Interviewer: A small, polar serine sits beside exposed leucines at the end of a helix on this target, an Asp23/Gls24 family envelope stress response protein from Chloroflexota. The binder modelled against that patch is a nanobody.

The target sequence is: MYEESQGTITIATTVLNTIARLTTLSVPGVARMGNNGQLLQTNIGTNVKVIDNKVKADIFIVVRSDVNFYETGQRIQQEVTRSIKEIVGMDVQAINVYIQDVEYPLPEPSTSASE

The starting nanobody is: EVQLVESGGGLVQPGGSLRLSCAASGRDSSVNIMAWFRQAPGQEREFVAGILPNNDETLYADSVRGRFTNSRDNSKNTLYLQMNSLRAEDTAVYYCAAMSILRFLLQNGDDAPAYWGQGTLVTVSS

Co-folded model of the target and the binder:
């Protein structure tokens, strides 16, 4: 009995960026992706590379003002790591979260008619 | 558990507009994306548009970008699909769906149940 070697599977970085971006956006407290200078829709707010078959991702976000910022960043790290392992089967070297800004609710219009 | 009921389908002329509604009821904490899919006769069901309820971020298939707008009314727990500049190739049964982002990204995974409505027929014909 012999065992035939399978070829290689290569995951495009755009796939990894899409997984990271959508997973990040699904985390409560994330208002939107931040700006990392990317032009591709799938790469907005994410920089992903593969080093020694492990994924390293930098994720840029804007958080809502009503959440704990550090805990939100930790949840992103956990969920993105899980998604990469479960969807593409790759190990994660690091998920770095950069909170670039805070989104505050807009003030409600005043309804006072007189003083 | 989530129940989804679509409405708003019908017959419309090419270039016309139609708005679909999806009323959602029930709860499932694993659901964090809602989406529209469509299936034309003899075709596989295909993704049309999605929205993430946490921040109302929207996703669109390339074939509908610029013509369709996905939106949500949080107070009524209702998902809308505004369809403009309709074409004959938009003719299909449109389905509302709710699922986890992990299931959505797996494309054919079994990690969490997807919830589907019964569908609403949109016909674009002169």
């Amino acid at each position: 009995m012999y065992e035939e070697s399978q070829g290689t599977i290569t995951i495009a970085t755009t796939v990894l960026n899409t997984i990271a971006r959508l997973t990040t956006l699904s985390v409560p407290g994330v208002a939107r992706m931040g700006n990392n200078g990317q032009l591709l829709q799938t790469n907005i707010g994410t920089n992903v590379k593969v080093i020694d078959n492990k994924v390293k991702a930098d994720i840029f976000i804007v958080v809502r003002s009503d959440v704990n910022f550090y805990e939100t960043g930790q949840r992103i790290q956990q969920e993105v790591t899980r998604s990469i392992k479960e969807i593409v089967g790759m190990d994660v070297q690091a998920i770095n979260v950069y909170i670039q800004d805070v989104e505050y609710p807009l003030p409600e219009p005043s309804t006072s008619a007189s003083e | 558990e989530v129940q989804l009921v679509e409405s708003g389908g019908g017959l419309v002329q090419p270039g016309g507009s139609l708005r679909l509604s999806c009323a959602a009821s029930g709860r499932d904490s694993s659901v964090n994306i809602m989406a529209w899919f469509r299936q034309a006769p003899g075709q596989e069901r295909e993704f049309v548009a999605g929205i993430l309820p946490n921040n109302d971020e929207t996703l669109y298939a390339d074939s509908v970008r610029g013509r369709f707008t996905n939106s949500r009314d949080n107070s009524k727990n209702t998902l809308y699909l505004q369809m403009n500049s309709l074409r004959a190739e938009d003719t299909a049964v449109y389905y509302c769906a709710a699922m986890s982002i992990l299931r959505f990204l797996l494309q054919n995974g079994d990690d969490a149940p997807a919830y589907w409505g019964q569908g609403t027929l949109v016909t674009v014909s002169s």

How do they meet?

Designer: Every structure and outcome here is computed, and none has been checked by experiment. Numbering runs sequentially along each chain, without an antibody scheme.

That serine is target Ser26, next to Leu22 and Leu25. The nanobody covers this patch with Asn32 from CDR1, Leu52, Glu57 and Leu59 from CDR2, and Ile101 from CDR3. Its Asn54 and Asn55 meet the loop after the helix, while its Leu102, Leu105 and Leu106 gather around target Ile87 on another helix.

Interviewer: What does A112D do?

Designer: It makes no appreciable difference in silico. Binder position 112, in CDR3, has no persistent target contact as alanine or aspartate. A salt bridge appears elsewhere, between binder Glu57 and target Arg21, without an overall gain. The parent sequence, meaning the best design so far, stays unchanged.

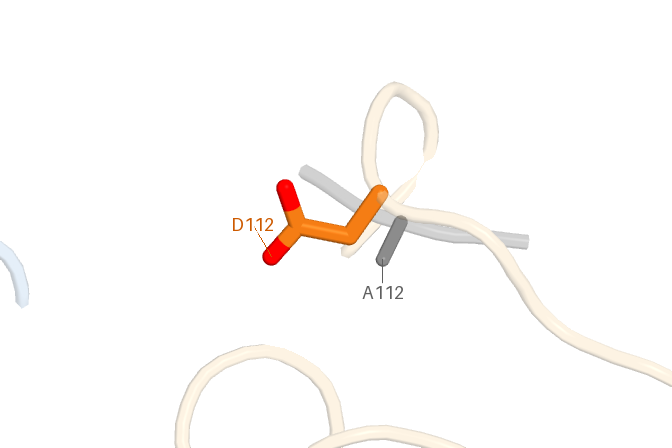
A112D has no target residue near enough to draw; close-ups show old side chains in gray, new ones in orange and target residues in blue. In every panel, a dashed line is a polar contact in that particular model; the text goes by what most predictions agree on, which may be fewer bonds.

Interviewer: And L52I+P53L, in CDR2?

Designer: This mutant outperforms the start in silico and becomes the parent sequence. Binder Leu52 lay against target Leu25 and Ser26, whereas Ile52 touches only Leu25. Binder position 53 makes no lasting contact either way, but neighboring Asn54 gains a hydrogen bond to target Arg64. Moving a side-chain branch and removing a proline may reshape the loop, though this pair alone cannot tell us which substitution matters.

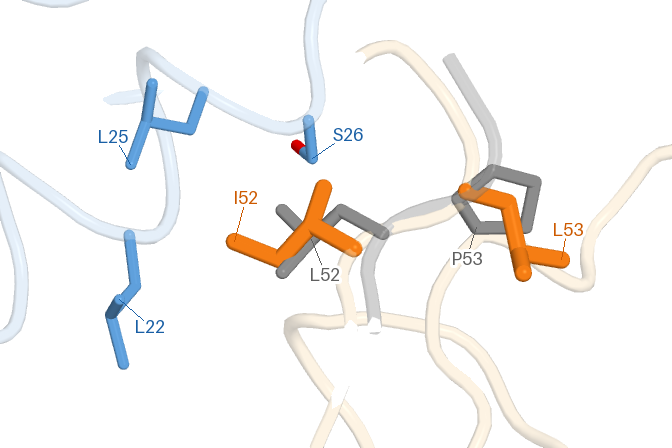
L52I+P53L is shown with target Leu22, Leu25 and Ser26.

Interviewer: What happens with I52H?

Designer: It is computed to be strongly unfavorable. Binder Ile52 rested on target Leu25, and with histidine the nanobody can no longer be placed reliably. A flat, polar ring probably suits that hydrophobic surface poorly.

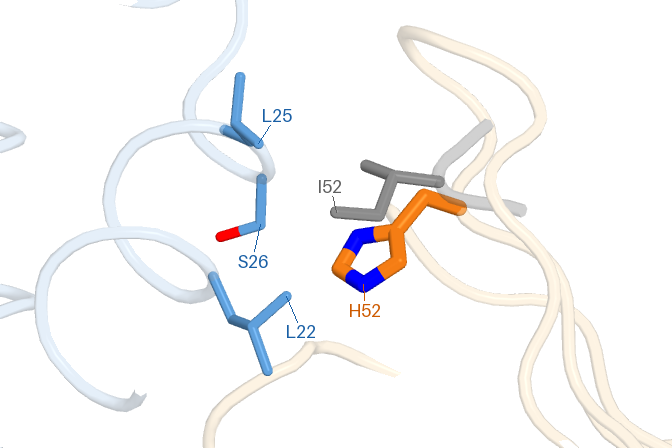
I52H appears beside target Leu22, Leu25 and Ser26.

Interviewer: How does A112D fare on the current parent sequence?

Designer: This time it is computed to be favorable, and it is carried forward with L52I+P53L. Binder position 112 still has no regular partner on the target, so contacts don't explain the gain. The same substitution can evidently fare differently in another background.

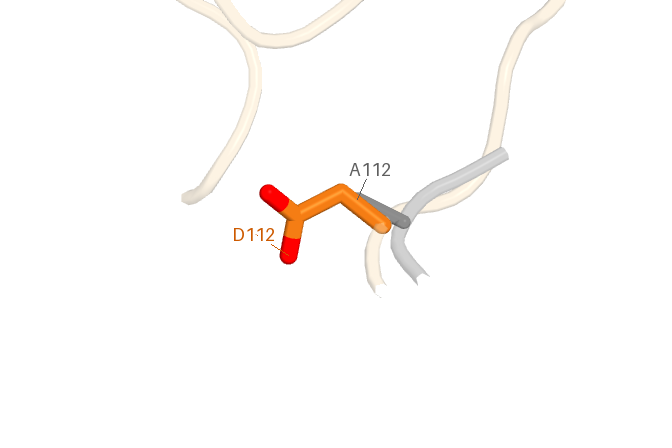
A112D is shown with no target residue in drawing range.

Interviewer: What about F104L, in CDR3?

Designer: The mutant underperforms by a wide margin in silico. Neither side chain at binder position 104 consistently touches the target, and binder Leu106 even gains contact with target Glu86. The contacts leave the loss unexplained, although the phenylalanine ring might support the loop's own shape.

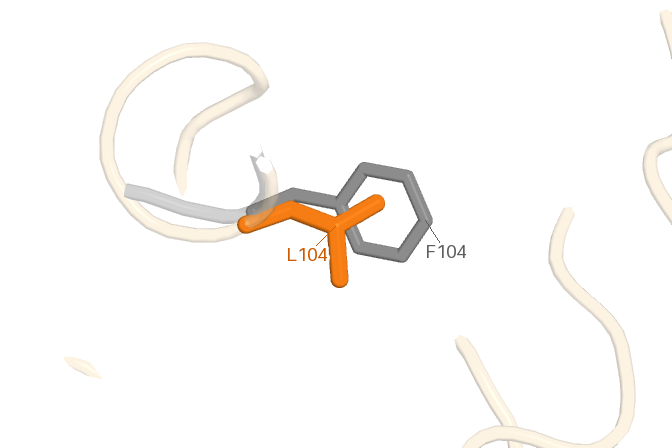
F104L is shown without target residues, none being close enough.

Interviewer: And I52L, which restores the starting residue there?

Designer: It underperforms in silico, so isoleucine stays. Either residue touches target Leu25, but with leucine the rest of CDR2 loses contacts. Binder Asn54 gives up its hydrogen bond to target Arg64, binder Asn55 its bond to the backbone of target Val30, and binder Glu57 its contact with target Leu25. This isolates a contribution from Ile52, whose branch near the backbone may hold its neighbors in position.

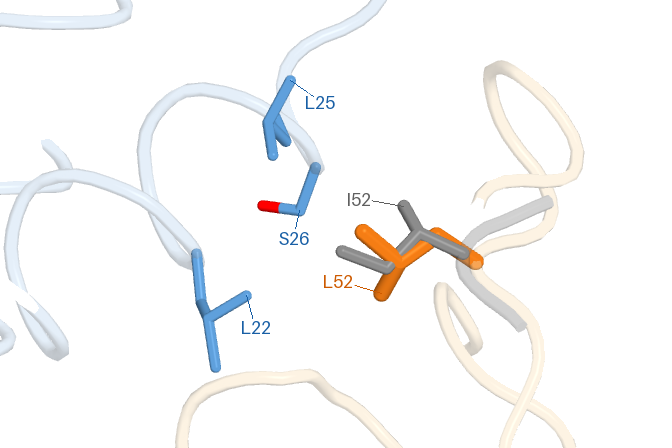
I52L is drawn with target Leu22, Leu25 and Ser26.

Interviewer: What comes of E57R+L59V?

Designer: The pair is computed to be highly unfavorable. Binder Glu57 and Leu59 covered target Leu25 and Leu22, respectively, and the mutant has no dependable docking arrangement. Arginine may be repelled by target Arg21, and valine may be too short to replace leucine, but their effects cannot be separated.

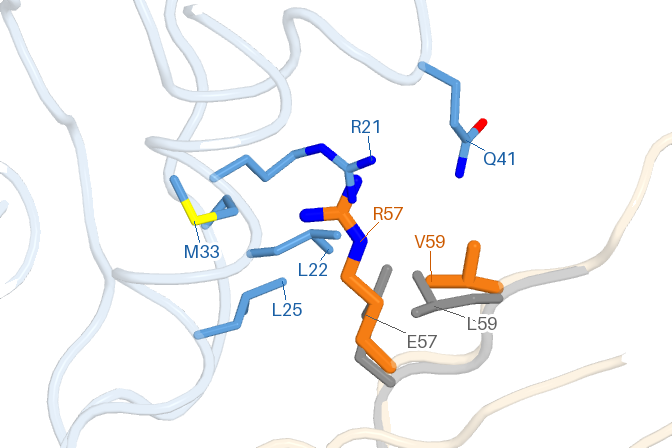
E57R+L59V is overlaid on the parent's pose, with target Arg21, Leu22, Leu25, Met33 and Gln41.

Interviewer: And I101R+L106F, in CDR3?

Designer: In silico, this mutant underperforms severely. Binder Ile101 sat against target Leu22 and Ser26, and binder Leu106 against target Ile87; now the whole placement is uncertain. Burying a charge could be costly, as could fitting a rigid ring into a leucine's space. Either or both may be responsible.

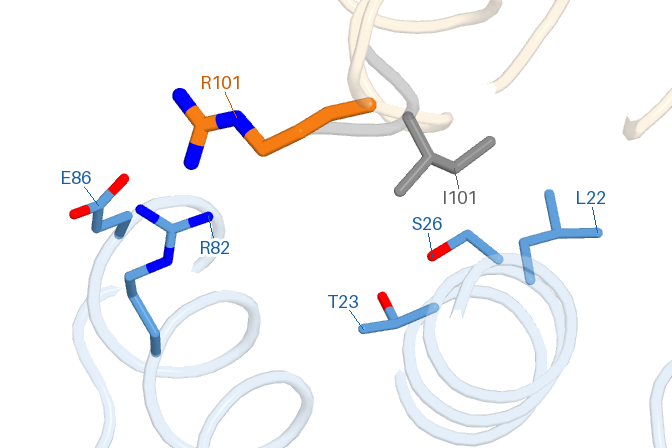
I101R is superimposed on the parent's pose near target Leu22, Thr23, Ser26, Arg82 and Glu86.

Interviewer: How does G109L compare?

Designer: It is computed to be roughly neutral and is not kept. Neither glycine nor leucine at this CDR3 position stays in contact with the target, so the added hydrophobic group seems to have nothing there to cover.

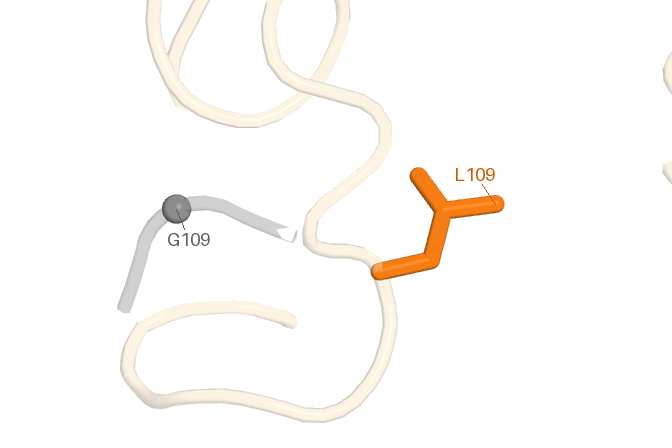
G109L is shown with the old binder laid onto the new pose and no target residue nearby.

Interviewer: What does L102S do?

Designer: That substitution is computed to be very unfavorable. Binder Leu102 pressed against target Glu86 and Ile87, while serine only grazes target Arg82 and Glu86. Binder Asn32 also loses contact with target Ser26. A small hydroxyl side chain probably cannot replace the nonpolar cover that leucine gives this helix.

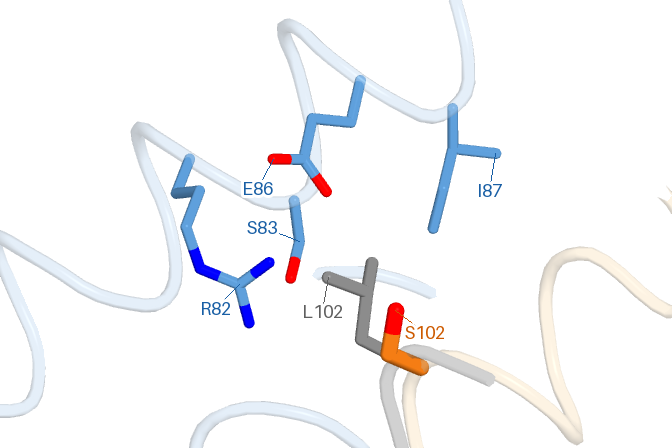
L102S appears with target Arg82, Ser83, Glu86 and Ile87.

Interviewer: And N54W, in CDR2?

Designer: It greatly underperforms the parent sequence in silico. In the parent, binder Asn54 touches target Pro28 and hydrogen-bonds to target Arg64 and the backbone of Leu25, Val27 and Val30. Tryptophan lies across target Pro28, Gly29, Val30 and Arg64 but makes none of those bonds. Helix ends expose backbone groups that a small amide can pair with, and broad surface contact appears to be a poor substitute.

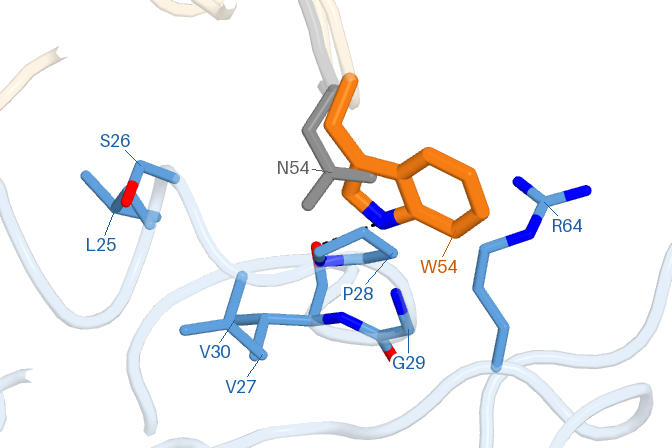
N54W is shown with target Leu25 through Val30 and Arg64.

Interviewer: What about N32V+L105M?

Designer: Together they are computed to be sharply unfavorable. Binder Asn32 touched target Ser26, and binder Leu105 spanned target Leu22 and Ile87; the mutant yields no trustworthy complex. Valine removes a polar group, and flexible methionine may fit between the helices less snugly, but neither can be singled out.

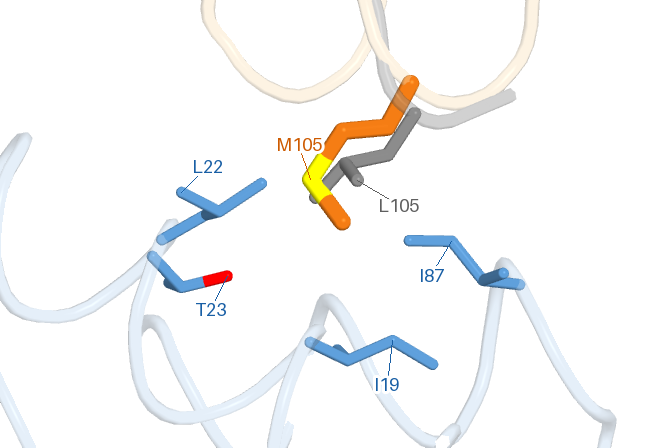
L105M is drawn among target Ile19, Leu22, Thr23 and Ile87.

Interviewer: How does I101S fare?

Designer: It underperforms heavily in silico. Without binder Ile101 against target Leu22 and Ser26, the nanobody's position becomes unclear. As a lone substitution, it suggests that hydrophobic bulk matters here.

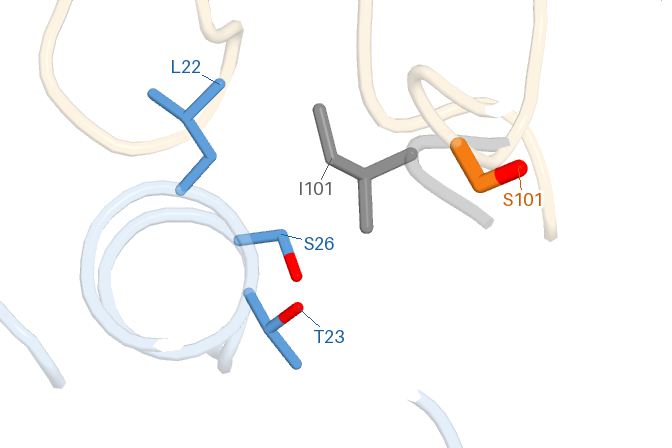
I101S is laid onto the parent's pose beside target Leu22, Thr23 and Ser26.

Interviewer: And I101L?

Designer: This too is computed to be strongly unfavorable. Binder Leu101 still reaches target Leu22, but trades target Ser26 for Thr23. Leucine matches isoleucine in size and is similarly hydrophobic, so bulk alone is not enough. The position seems to need isoleucine's particular branching.

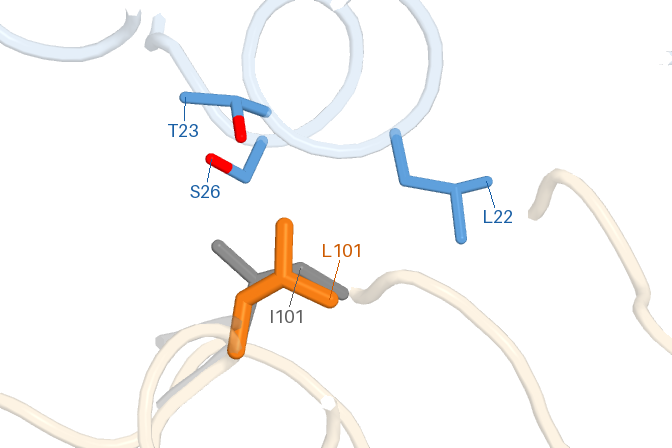
I101L appears with target Leu22, Thr23 and Ser26.

Interviewer: What happens with E57Y?

Designer: The mutant outperforms in silico and becomes the parent sequence. Binder Glu57 touched target Leu25, whereas Tyr57 covers both Leu22 and Leu25. Binder Ile52 also picks up contact with target Ser26. An aromatic face plausibly shields the exposed leucines better than a charged side chain does.

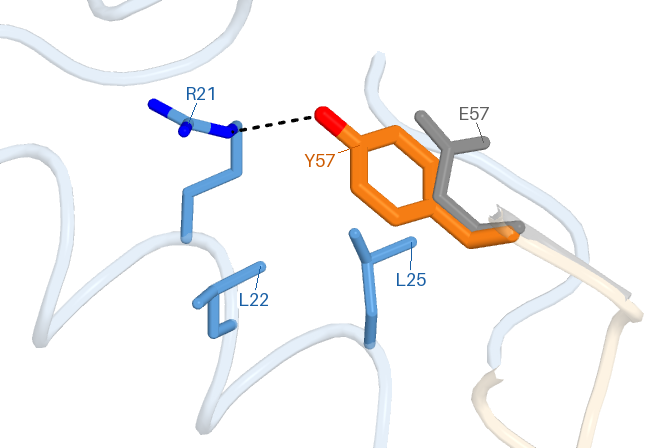
E57Y is shown beside target Arg21, Leu22 and Leu25.

Interviewer: And N32T, in CDR1?

Designer: It comes out about level in silico and is not adopted. Binder Asn32 rests against target Ser26, which threonine merely brushes. A close fit here appears to contribute little.

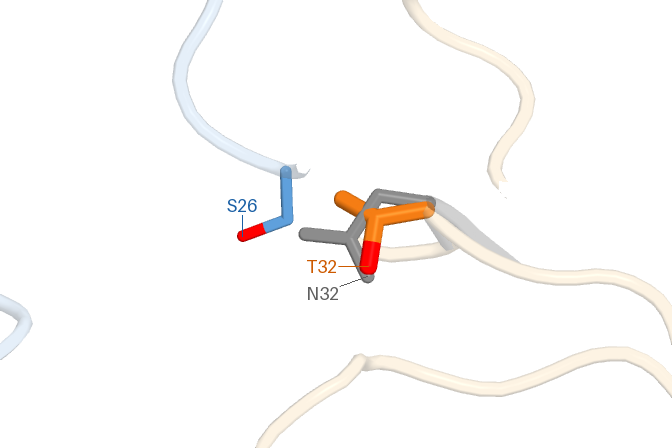
N32T is drawn with target Ser26.

Interviewer: What about N32H?

Designer: Again the computed result is essentially unchanged, and asparagine stays. Binder His32 keeps the contact with target Ser26, while binder Ile52 loses its own. Position 32 seems to accept polar side chains of different shapes.

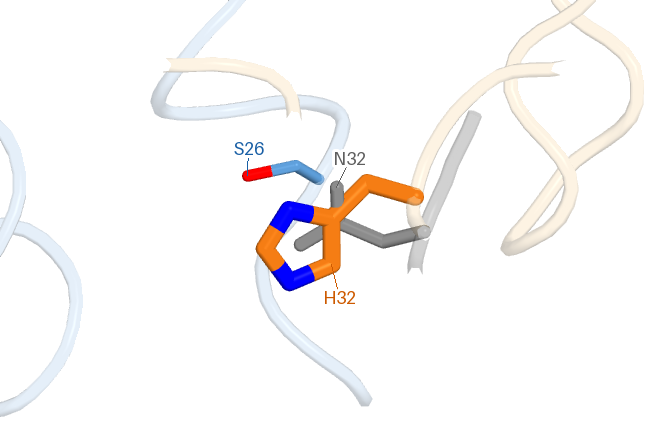
N32H appears next to target Ser26.

Interviewer: How does Q107G compare?

Designer: It performs much like the parent sequence in silico and is not carried forward. This CDR3 position has no sustained target contact before or after, which fits a dispensable side chain.

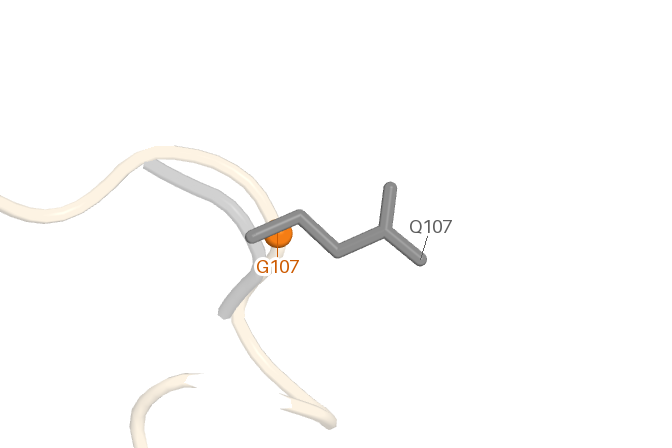
Q107G is shown with no target residue close enough to include.

Interviewer: Which design is best overall?

Designer: The one carrying L52I+P53L+E57Y+A112D, which far outperforms the start in silico and has a confidently predicted interface.

Its sequence is: EVQLVESGGGLVQPGGSLRLSCAASGRDSSVNIMAWFRQAPGQEREFVAGIILNNDYTLYADSVRGRFTNSRDNSKNTLYLQMNSLRAEDTAVYYCAAMSILRFLLQNGDDDPAYWGQGTLVTVSS

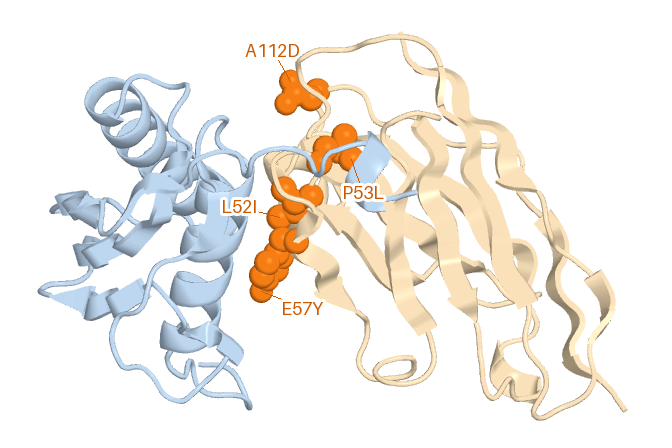
The whole complex shows the target in pale blue and the binder in pale orange, with the side chains of L52I+P53L+E57Y+A112D as orange spheres.

Interviewer: So what does this target want from a binder?

Designer: The predictions favor closely fitted hydrophobic cover on the helices and small hydrogen-bonding groups at the adjoining loop. Around target Leu22, Leu25 and Ser26, that means isoleucine at binder positions 52 and 101 and tyrosine at 57. Near target Ile87, it means leucine at binder position 102. Binder Leu59, Leu105 and Leu106 complete the cover, though none is varied alone. At the helix end, the predictions favor binder Asn54, which bonds to the target backbone alongside binder Asn55.

They disfavor histidine at binder position 52, serine at 101 or 102, tryptophan at 54, and even leucine in place of either isoleucine. Binder positions 32, 107 and 109 tolerate the single substitutions tried. Lack of contact does not make a position free to change, however: the predictions also favor keeping binder Phe104 and, in this background, Asp112.